Reading the interface between a nanobody and a repair endonuclease

The target is the very short patch repair endonuclease from Bacilli: MLDVMTEEQRRKNMRAIKSVSKLESIVTKVLWKEGFRFRRNSKKLEGKPDISIKKYKVVIFIDSCFFHRCPLHGNIPKTNHEFWKKKLERNQERDKEVNQYYERLNWNILRIWEHDVKNDIEDVVRAISTFIKESKVN

The starting binder is a nanobody (VHH): EVQLVESGGGLVQAGGSLRLSCVASGIELQRRATAWYRQPPGNERDWVATIFRKGGTRADSVKGRFTVSRDNAKNTLYLQMNSLEPEDTATYYCWDRNRMIWGQGTLVTVSS

Here is the predicted structure of the unmutated complex.
């Protein structure tokens, strides 16, 4: 079992990061154009949400299918299987911990898969818009 | 304890309709995104539809035939399936993204 990334692992890691970052940028640009104001990539909030609005206790995560093991695309690579299994299962456990943190504090938390953005970005934007609007009355 | 329990599956003729239910306990469906997935026999799991937190919900229907909805008072997610075809035969699962919990599934068999 390898504790450090190989060159192949680094390439796969970087492709997944670039893919989700691109989609995040598209979503946030549309939201901004529609008049929403928010913080991107907060380092201070638990889990480092991609979008946050502290005034309304809103955090939104756009999750990579690979790193967060989505139901459709979250296969564990056969190459270096034990390394990836350990890393990806820890990511999933961390996701649960972050979700429970915000739920206990009665924050408005929304997690969206990378593949949902790819399949219908307009629907994702509408869902986020509705989510933020509903959170303002809480 | 968080549980998701699907029901409403069964045998149906092509062209028919079914409504699947997913009853949740230990969580409030109105406060989160939940989804329907399906697994055809011998195949990988497919996404069917996602419903987001209350309000602006949208079903991603298969070929415009399926609709997802939620009854907050009953804490229940629904999948209305119309114009069923044999290729819709699968075990249907509901999924809670936040707790990463699956239901046990309900089998839908569509005969010609």
């Amino acid at each position: 079992m390898l504790d450090v990334m190989t060159e192949e692992q680094r390439r796969k890691n970087m492709r997944a990061i670039k893919s989700v970052s691109k989609l995040e940028s598209i979503v946030t640009k549309v939201l901004w154009k529609e008049g929403f104001r928010f913080r991107r990539n907060s380092k201070k909030l638990e889990g480092k949400p991609d979008i946050s609005i502290k005034k309304y206790k809103v955090v939104i995560f756009i999750d990579s299918c690979f790193f967060h093991r989505c139901p459709l695309h979250g296969n564990i690579p056969k190459t270096n299987h034990e390394f990836w299994k350990k890393k990806l299962e820890r990511n999933q456990e961390r996701d649960k911990e972050v979700n429970q943190y915000y739920e206990r504090l009665n924050w408005n938390i929304l997690r969206i898969w990378e593949h949902d953005v790819k399949n219908d970005i307009e629907d994702v934007v509408r869902a986020i818009s509705t989510f933020i609007k509903e959170s303002k009355v809480n | 304890e968080v549980q998701l329990v699907e029901s409403g599956g069964g045998l149906v003729q092509a062209g028919g309709s079914l409504r699947l239910s997913c009853v949740a306990s230990g969580i409030e469906l109105q406060r989160r995104a939940t989804a329907w997935y399906r697994q055809p026999p011998g195949n990988e799991r497919d996404w069917v539809a996602t419903i987001f937190r209350k309000g602006g919900t949208r079903a991603d229907s298969v070929k415009g035939r399926f609709t997802v909805s939620r009854d907050n008072a009953k804490n229940t997610l629904y999948l209305q399936m119309n114009s069923l075809e044999p290729e819709d035969t699968a075990t249907y699962y509901c999924w809670d993204r936040n707790r990463m919990i699956w239901g046990q599934g309900t089998l839908v068999t569509v005969s010609s």

Residues are numbered sequentially along each chain, not by an antibody scheme. The site on the target includes strand residues D63 and N108 to W113, a helical stretch from Q92 to E103, another from R126 to S135, and loop residues P71 and L72. Every structure and binding change here is a computer's prediction, not an observation. Each round mutates the parent, meaning the best binder so far.

Q: Round 1 makes G55→L in the binder's CDR2, where the glycine has no steady contact with the target. Does this strengthen predicted binding?

A: Yes, it strengthens it, and the mutant becomes the parent. L55 rests against target A127, while binder F52 moves from A127 to F131. The leucine probably covers nonpolar helix surface that glycine cannot reach.

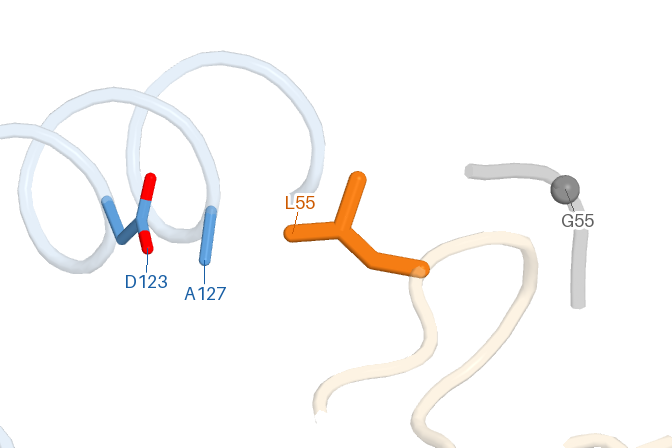
G55→L near target D123 and A127, with the old binder laid onto the new pose, the old residue gray, the new one orange and target residues blue. These views use one predicted model apiece and draw its polar contacts as dashes; a bond that most other predictions lack is treated as absent in the text.

Q: Round 2 tries R53→Y in CDR2. The arginine hydrogen-bonds to target N108 and the backbone of F131, lies against F131, and forms a salt bridge with E134. Say whether the mutation raises predicted binding.

A: It doesn't; it lowers it sharply, and the parent stays. Y53 touches F131 and E134 but makes none of those polar bonds. Binder K54 picks up a salt bridge to E134, apparently too little to compensate.

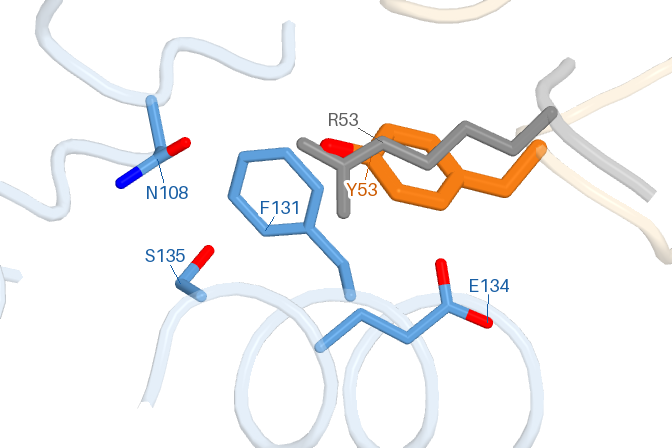
R53→Y beside target N108, F131, E134 and S135.

Q: Round 3 makes W95→F in CDR3, where the tryptophan sits against target P71 and W113. Is modelled binding preserved, improved or reduced?

A: Reduced, so the tryptophan stays. F95 keeps P71 but loses W113, and binder M100 loses touch with target D95. The smaller ring seems unable to span the gap between loop and strand.

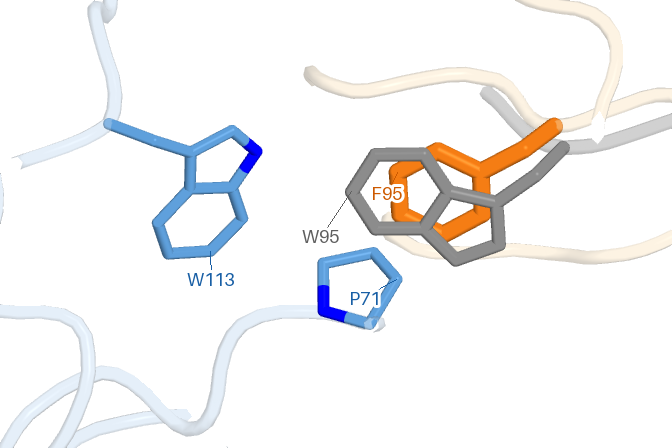
W95→F with target P71 and W113.

Q: Round 4 tests R99→Y in CDR3, where the arginine leans on target Q100. Can you tell how predicted binding shifts, if at all?

A: It shifts downward, and the mutation is dropped. Y99 also leans on Q100, so the contacts don't explain the loss. Charge may matter, since this arginine pairs with target E103 in the starting design.

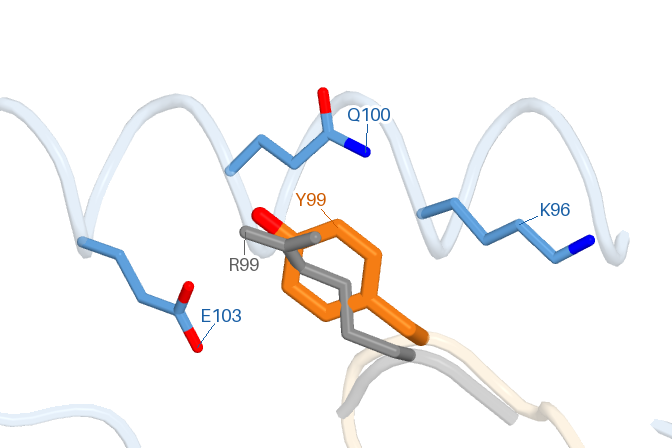
R99→Y near target K96, Q100 and E103.

Q: Round 5 makes R32→S in CDR1, where the arginine forms a salt bridge with target E103. Does this strengthen computed binding?

A: No, it stays about the same, and the parent is kept. S32 has no steady contact, so this bridge appears to contribute little. Salt bridges exposed to water often gain barely more than they cost in lost hydration.

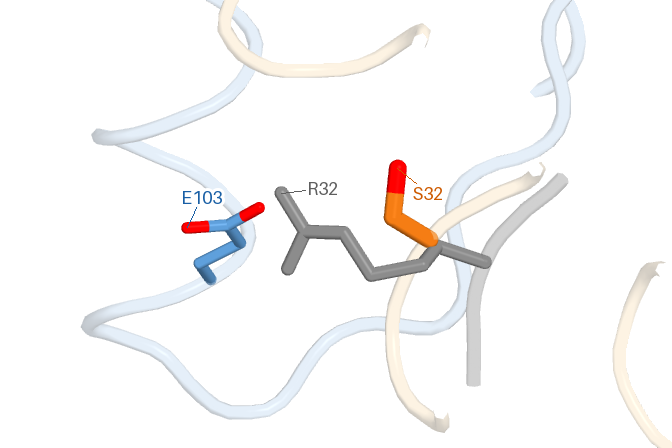
R32→S with target E103.

Q: Round 6 tries R53→M, replacing the CDR2 arginine that bonds to target N108, F131 and E134. Say whether this raises predicted binding.

A: It doesn't; it lowers it greatly, so R53 remains. M53 lies along target T130, F131 and E134 without polar bonds, and binder R45 loses its hydrogen bond to the backbone of target P71. Methionine is long and flexible like arginine, but presumably cannot replace its charged, hydrogen-bonding tip.

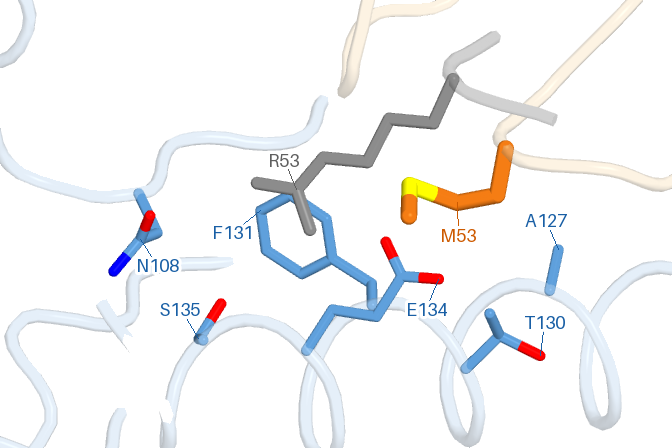
R53→M among target N108, T130, F131 and E134.

Q: Round 7 combines R97→Q and R99→A in CDR3. R97 forms a salt bridge with target D63 and lies against W113 and R111, close to the latter's like charge. Binder R99 touches target Q100. Is predicted binding preserved, improved or reduced?

A: Reduced, and neither mutation is kept. Q97 still meets R111 and W113 and hydrogen-bonds to W113, but the D63 bridge is gone. A99 only grazes target K96. Either change could be responsible.

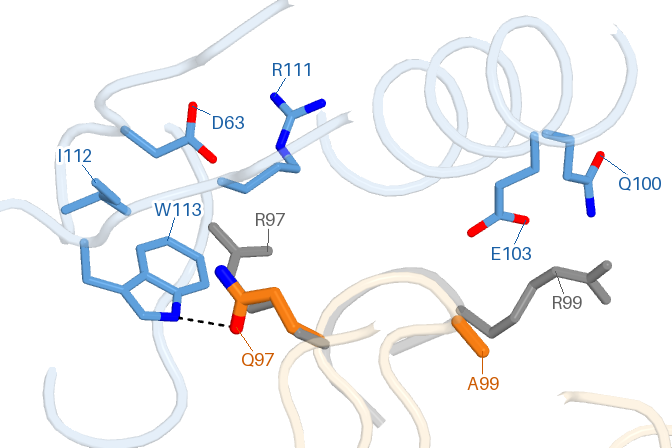
R97→Q and R99→A with target D63, Q100, E103, R111 and W113.

Q: Round 8 pairs K54→I in CDR2 with R97→K in CDR3. K54 just brushes target E134, while R97 engages D63, R111 and W113. How does modelled binding shift, if at all?

A: It shifts far downward, and the parent stands. The complex cannot be placed reliably, so there are no new contacts to interpret. Keeping a positive charge at binder position 97 does not protect this variant, though the blame cannot be divided between the mutations.

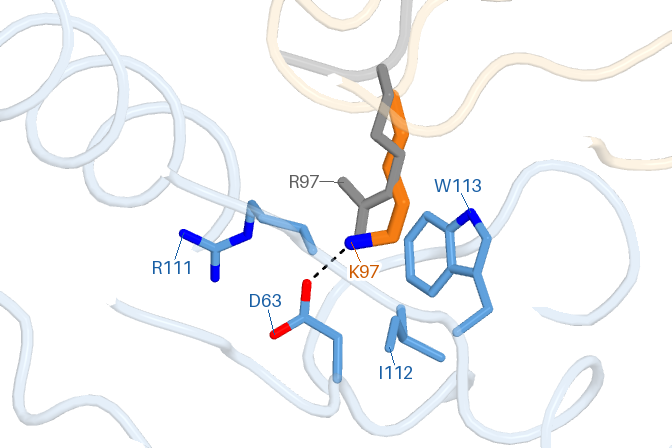
R97→K near target D63, R111, I112 and W113.

Q: Round 9 makes R97→D alone, at the arginine that sits between target D63, R111 and W113. Does this strengthen predicted binding?

A: No, it gets much weaker, and the mutation is discarded. Again no trustworthy pose emerges. Aspartate might look like a partner for target R111, but it is short and would plausibly be repelled by D63.

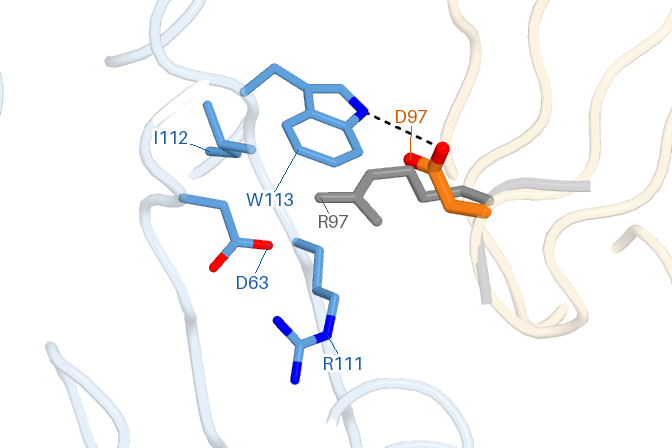
R97→D near target D63, R111, I112 and W113.

Q: Round 10 tries R53→G, removing the side chain that reaches target N108, F131 and E134. Say whether this raises computed binding.

A: It doesn't; it lowers it, and the parent is unchanged. G53 scarcely reaches E134, and binder F52 slips from target F131 to A127. The loss is milder than with tyrosine or methionine, perhaps because an ill-suited bulky group costs more here than a gap.

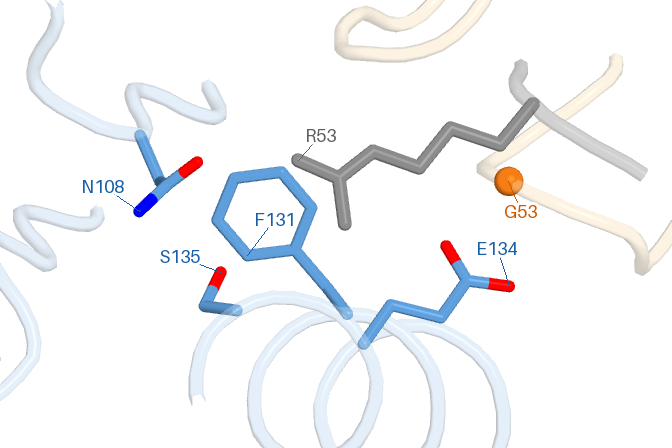
R53→G beside target N108, F131, E134 and S135.

Q: Round 11 makes N98→L in CDR3. The asparagine touches target N99, makes a backbone hydrogen bond with it, and hydrogen-bonds to E103. Is predicted binding preserved, improved or reduced?

A: Improved, making this the new parent. L98 keeps the backbone bond and nestles among target N99, E103, I109 and R111. Even polar residues have greasy stems, and covering these along with I109 likely outweighs the lost hydrogen bond to E103.

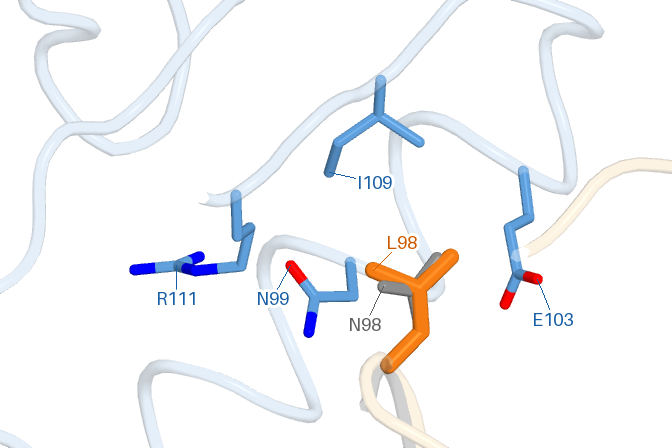
N98→L among target N99, E103, I109 and R111.

Q: Round 12 tests R97→H, where the arginine still bridges to target D63 and lies against R111 and W113. Can you tell how predicted binding shifts, if at all?

A: It shifts downward, so R97 stays. H97 touches R111 and W113 and hydrogen-bonds to D63 and the backbone of R111. Histidine is usually uncharged, and those bonds seem a poor substitute for arginine's salt bridge.

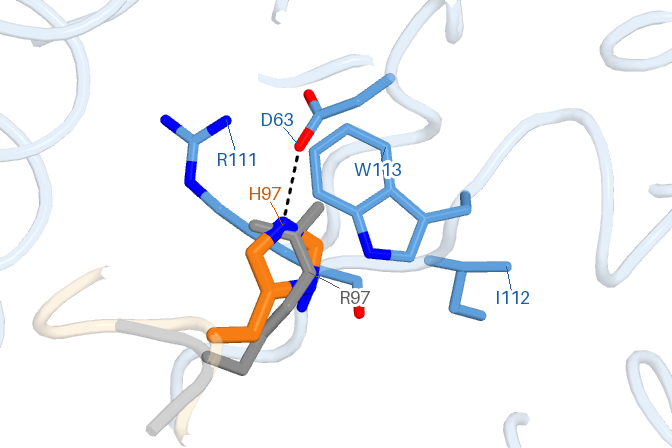
R97→H with target D63, R111, I112 and W113.

Q: Round 13 combines A33→Q in CDR1 with K54→S in CDR2. Neither old residue has a steady target contact in this parent. Does the pair strengthen modelled binding?

A: Yes, it does, and both pass into the new parent. Q33 reaches target L110 and R111 and hydrogen-bonds to the backbone of R111. S54 hydrogen-bonds to target E134, while binder R53 gives up its salt bridge there. Both new residues make plausible contributions, but neither is tested alone.

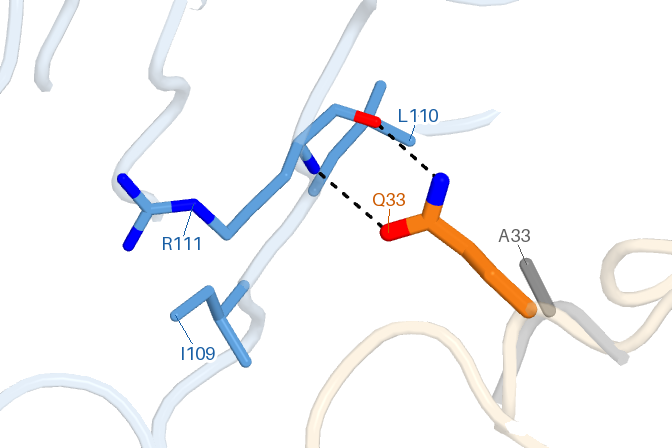
A33→Q and K54→S, in a view showing target I109, L110 and R111.

Q: Round 14 makes L98→I in CDR3. The leucine touches target N99, E103, I109 and R111 and has a backbone hydrogen bond with N99. Say whether this raises predicted binding.

A: It doesn't; it lowers it, and leucine is retained. I98 keeps the other contacts but loses E103. Isoleucine branches closer to the backbone, so shape probably matters here as well as hydrophobicity.

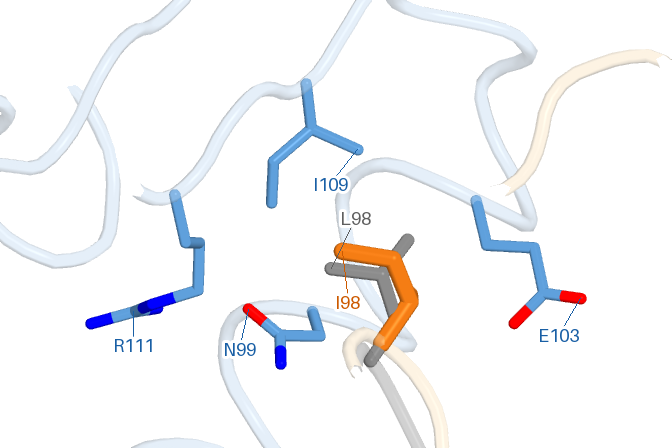
L98→I among target N99, E103, I109 and R111.

Q: Round 15 tries R53→Y on the current parent, where the arginine hydrogen-bonds to target N108 and rests on F131. Is computed binding preserved, improved or reduced?

A: Reduced, though less severely than in round 2, and the parent stays. This time Y53 keeps the N108 bond and touches F131 and E134, while binder L55 loses target T130. The N108 bond alone therefore seems insufficient, and arginine's charge or shape may also count.

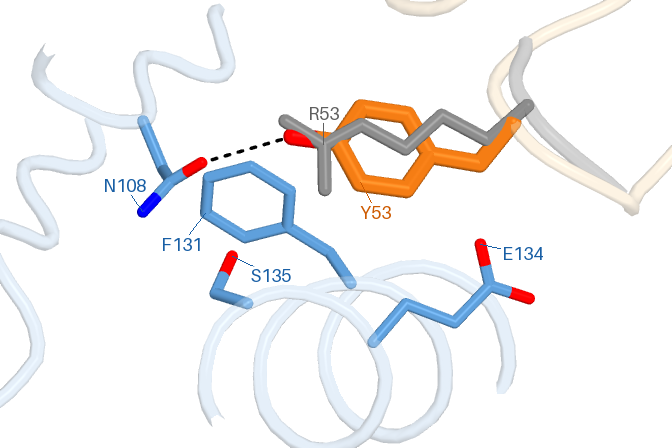
R53→Y with target N108, F131, E134 and S135.

Q: Round 16 makes L55→Y in CDR2, where the leucine lies against target A127 and T130. How does predicted binding shift, if at all?

A: It hardly shifts, and L55 is kept. Y55 covers target R126 and A127 and hydrogen-bonds to both the side chain and backbone of D123. The extra bonds bring no clear gain, suggesting that either bulky residue covers this helix adequately.

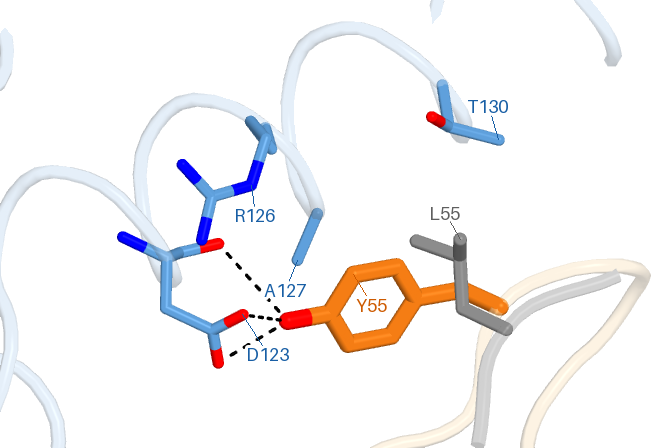
L55→Y near target D123, R126, A127 and T130.

The best design overall comes from round 13 and carries A33→Q, K54→S, G55→L and N98→L. It is predicted to bind far better than the start, with a confidently modelled interface.

Its sequence is: EVQLVESGGGLVQAGGSLRLSCVASGIELQRRQTAWYRQPPGNERDWVATIFRSLGTRADSVKGRFTVSRDNAKNTLYLQMNSLEPEDTATYYCWDRLRMIWGQGTLVTVSS

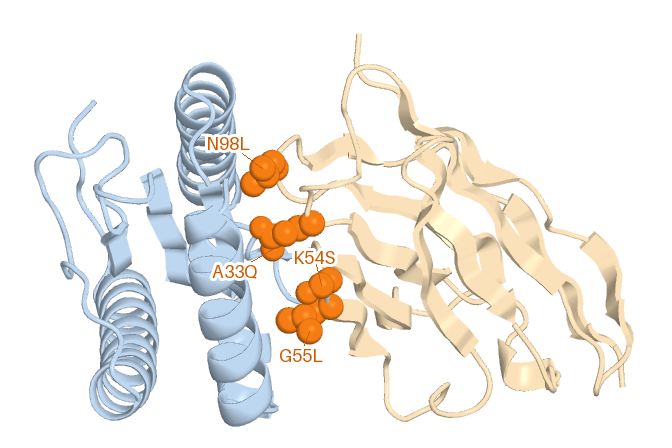
The whole final complex, with the target pale blue, the binder pale orange and side chains that differ from the start as orange spheres.

So what does this target want? The predictions favor arginine at binder position 97, bridging to target D63 beside W113, and arginine at 53, next to target N108 and F131. They favor tryptophan at 95 to span target P71 and W113, leucine at 98 against target I109 and its neighbors, and a bulky residue, leucine or tyrosine, at 55 over target A127. Binder Q33 and S54 are favored as a pair, offering hydrogen bonds to the target's R111 backbone and E134. Arginine is also preferred at binder position 99, near target E103, whereas R32 appears dispensable.

The predictions argue against an acid at binder position 97, uncharged replacements for R53 or R97, a smaller ring at 95, and isoleucine or asparagine in place of L98. They reward covering nonpolar surface with a well-fitted side chain, and they do not reward every added hydrogen bond.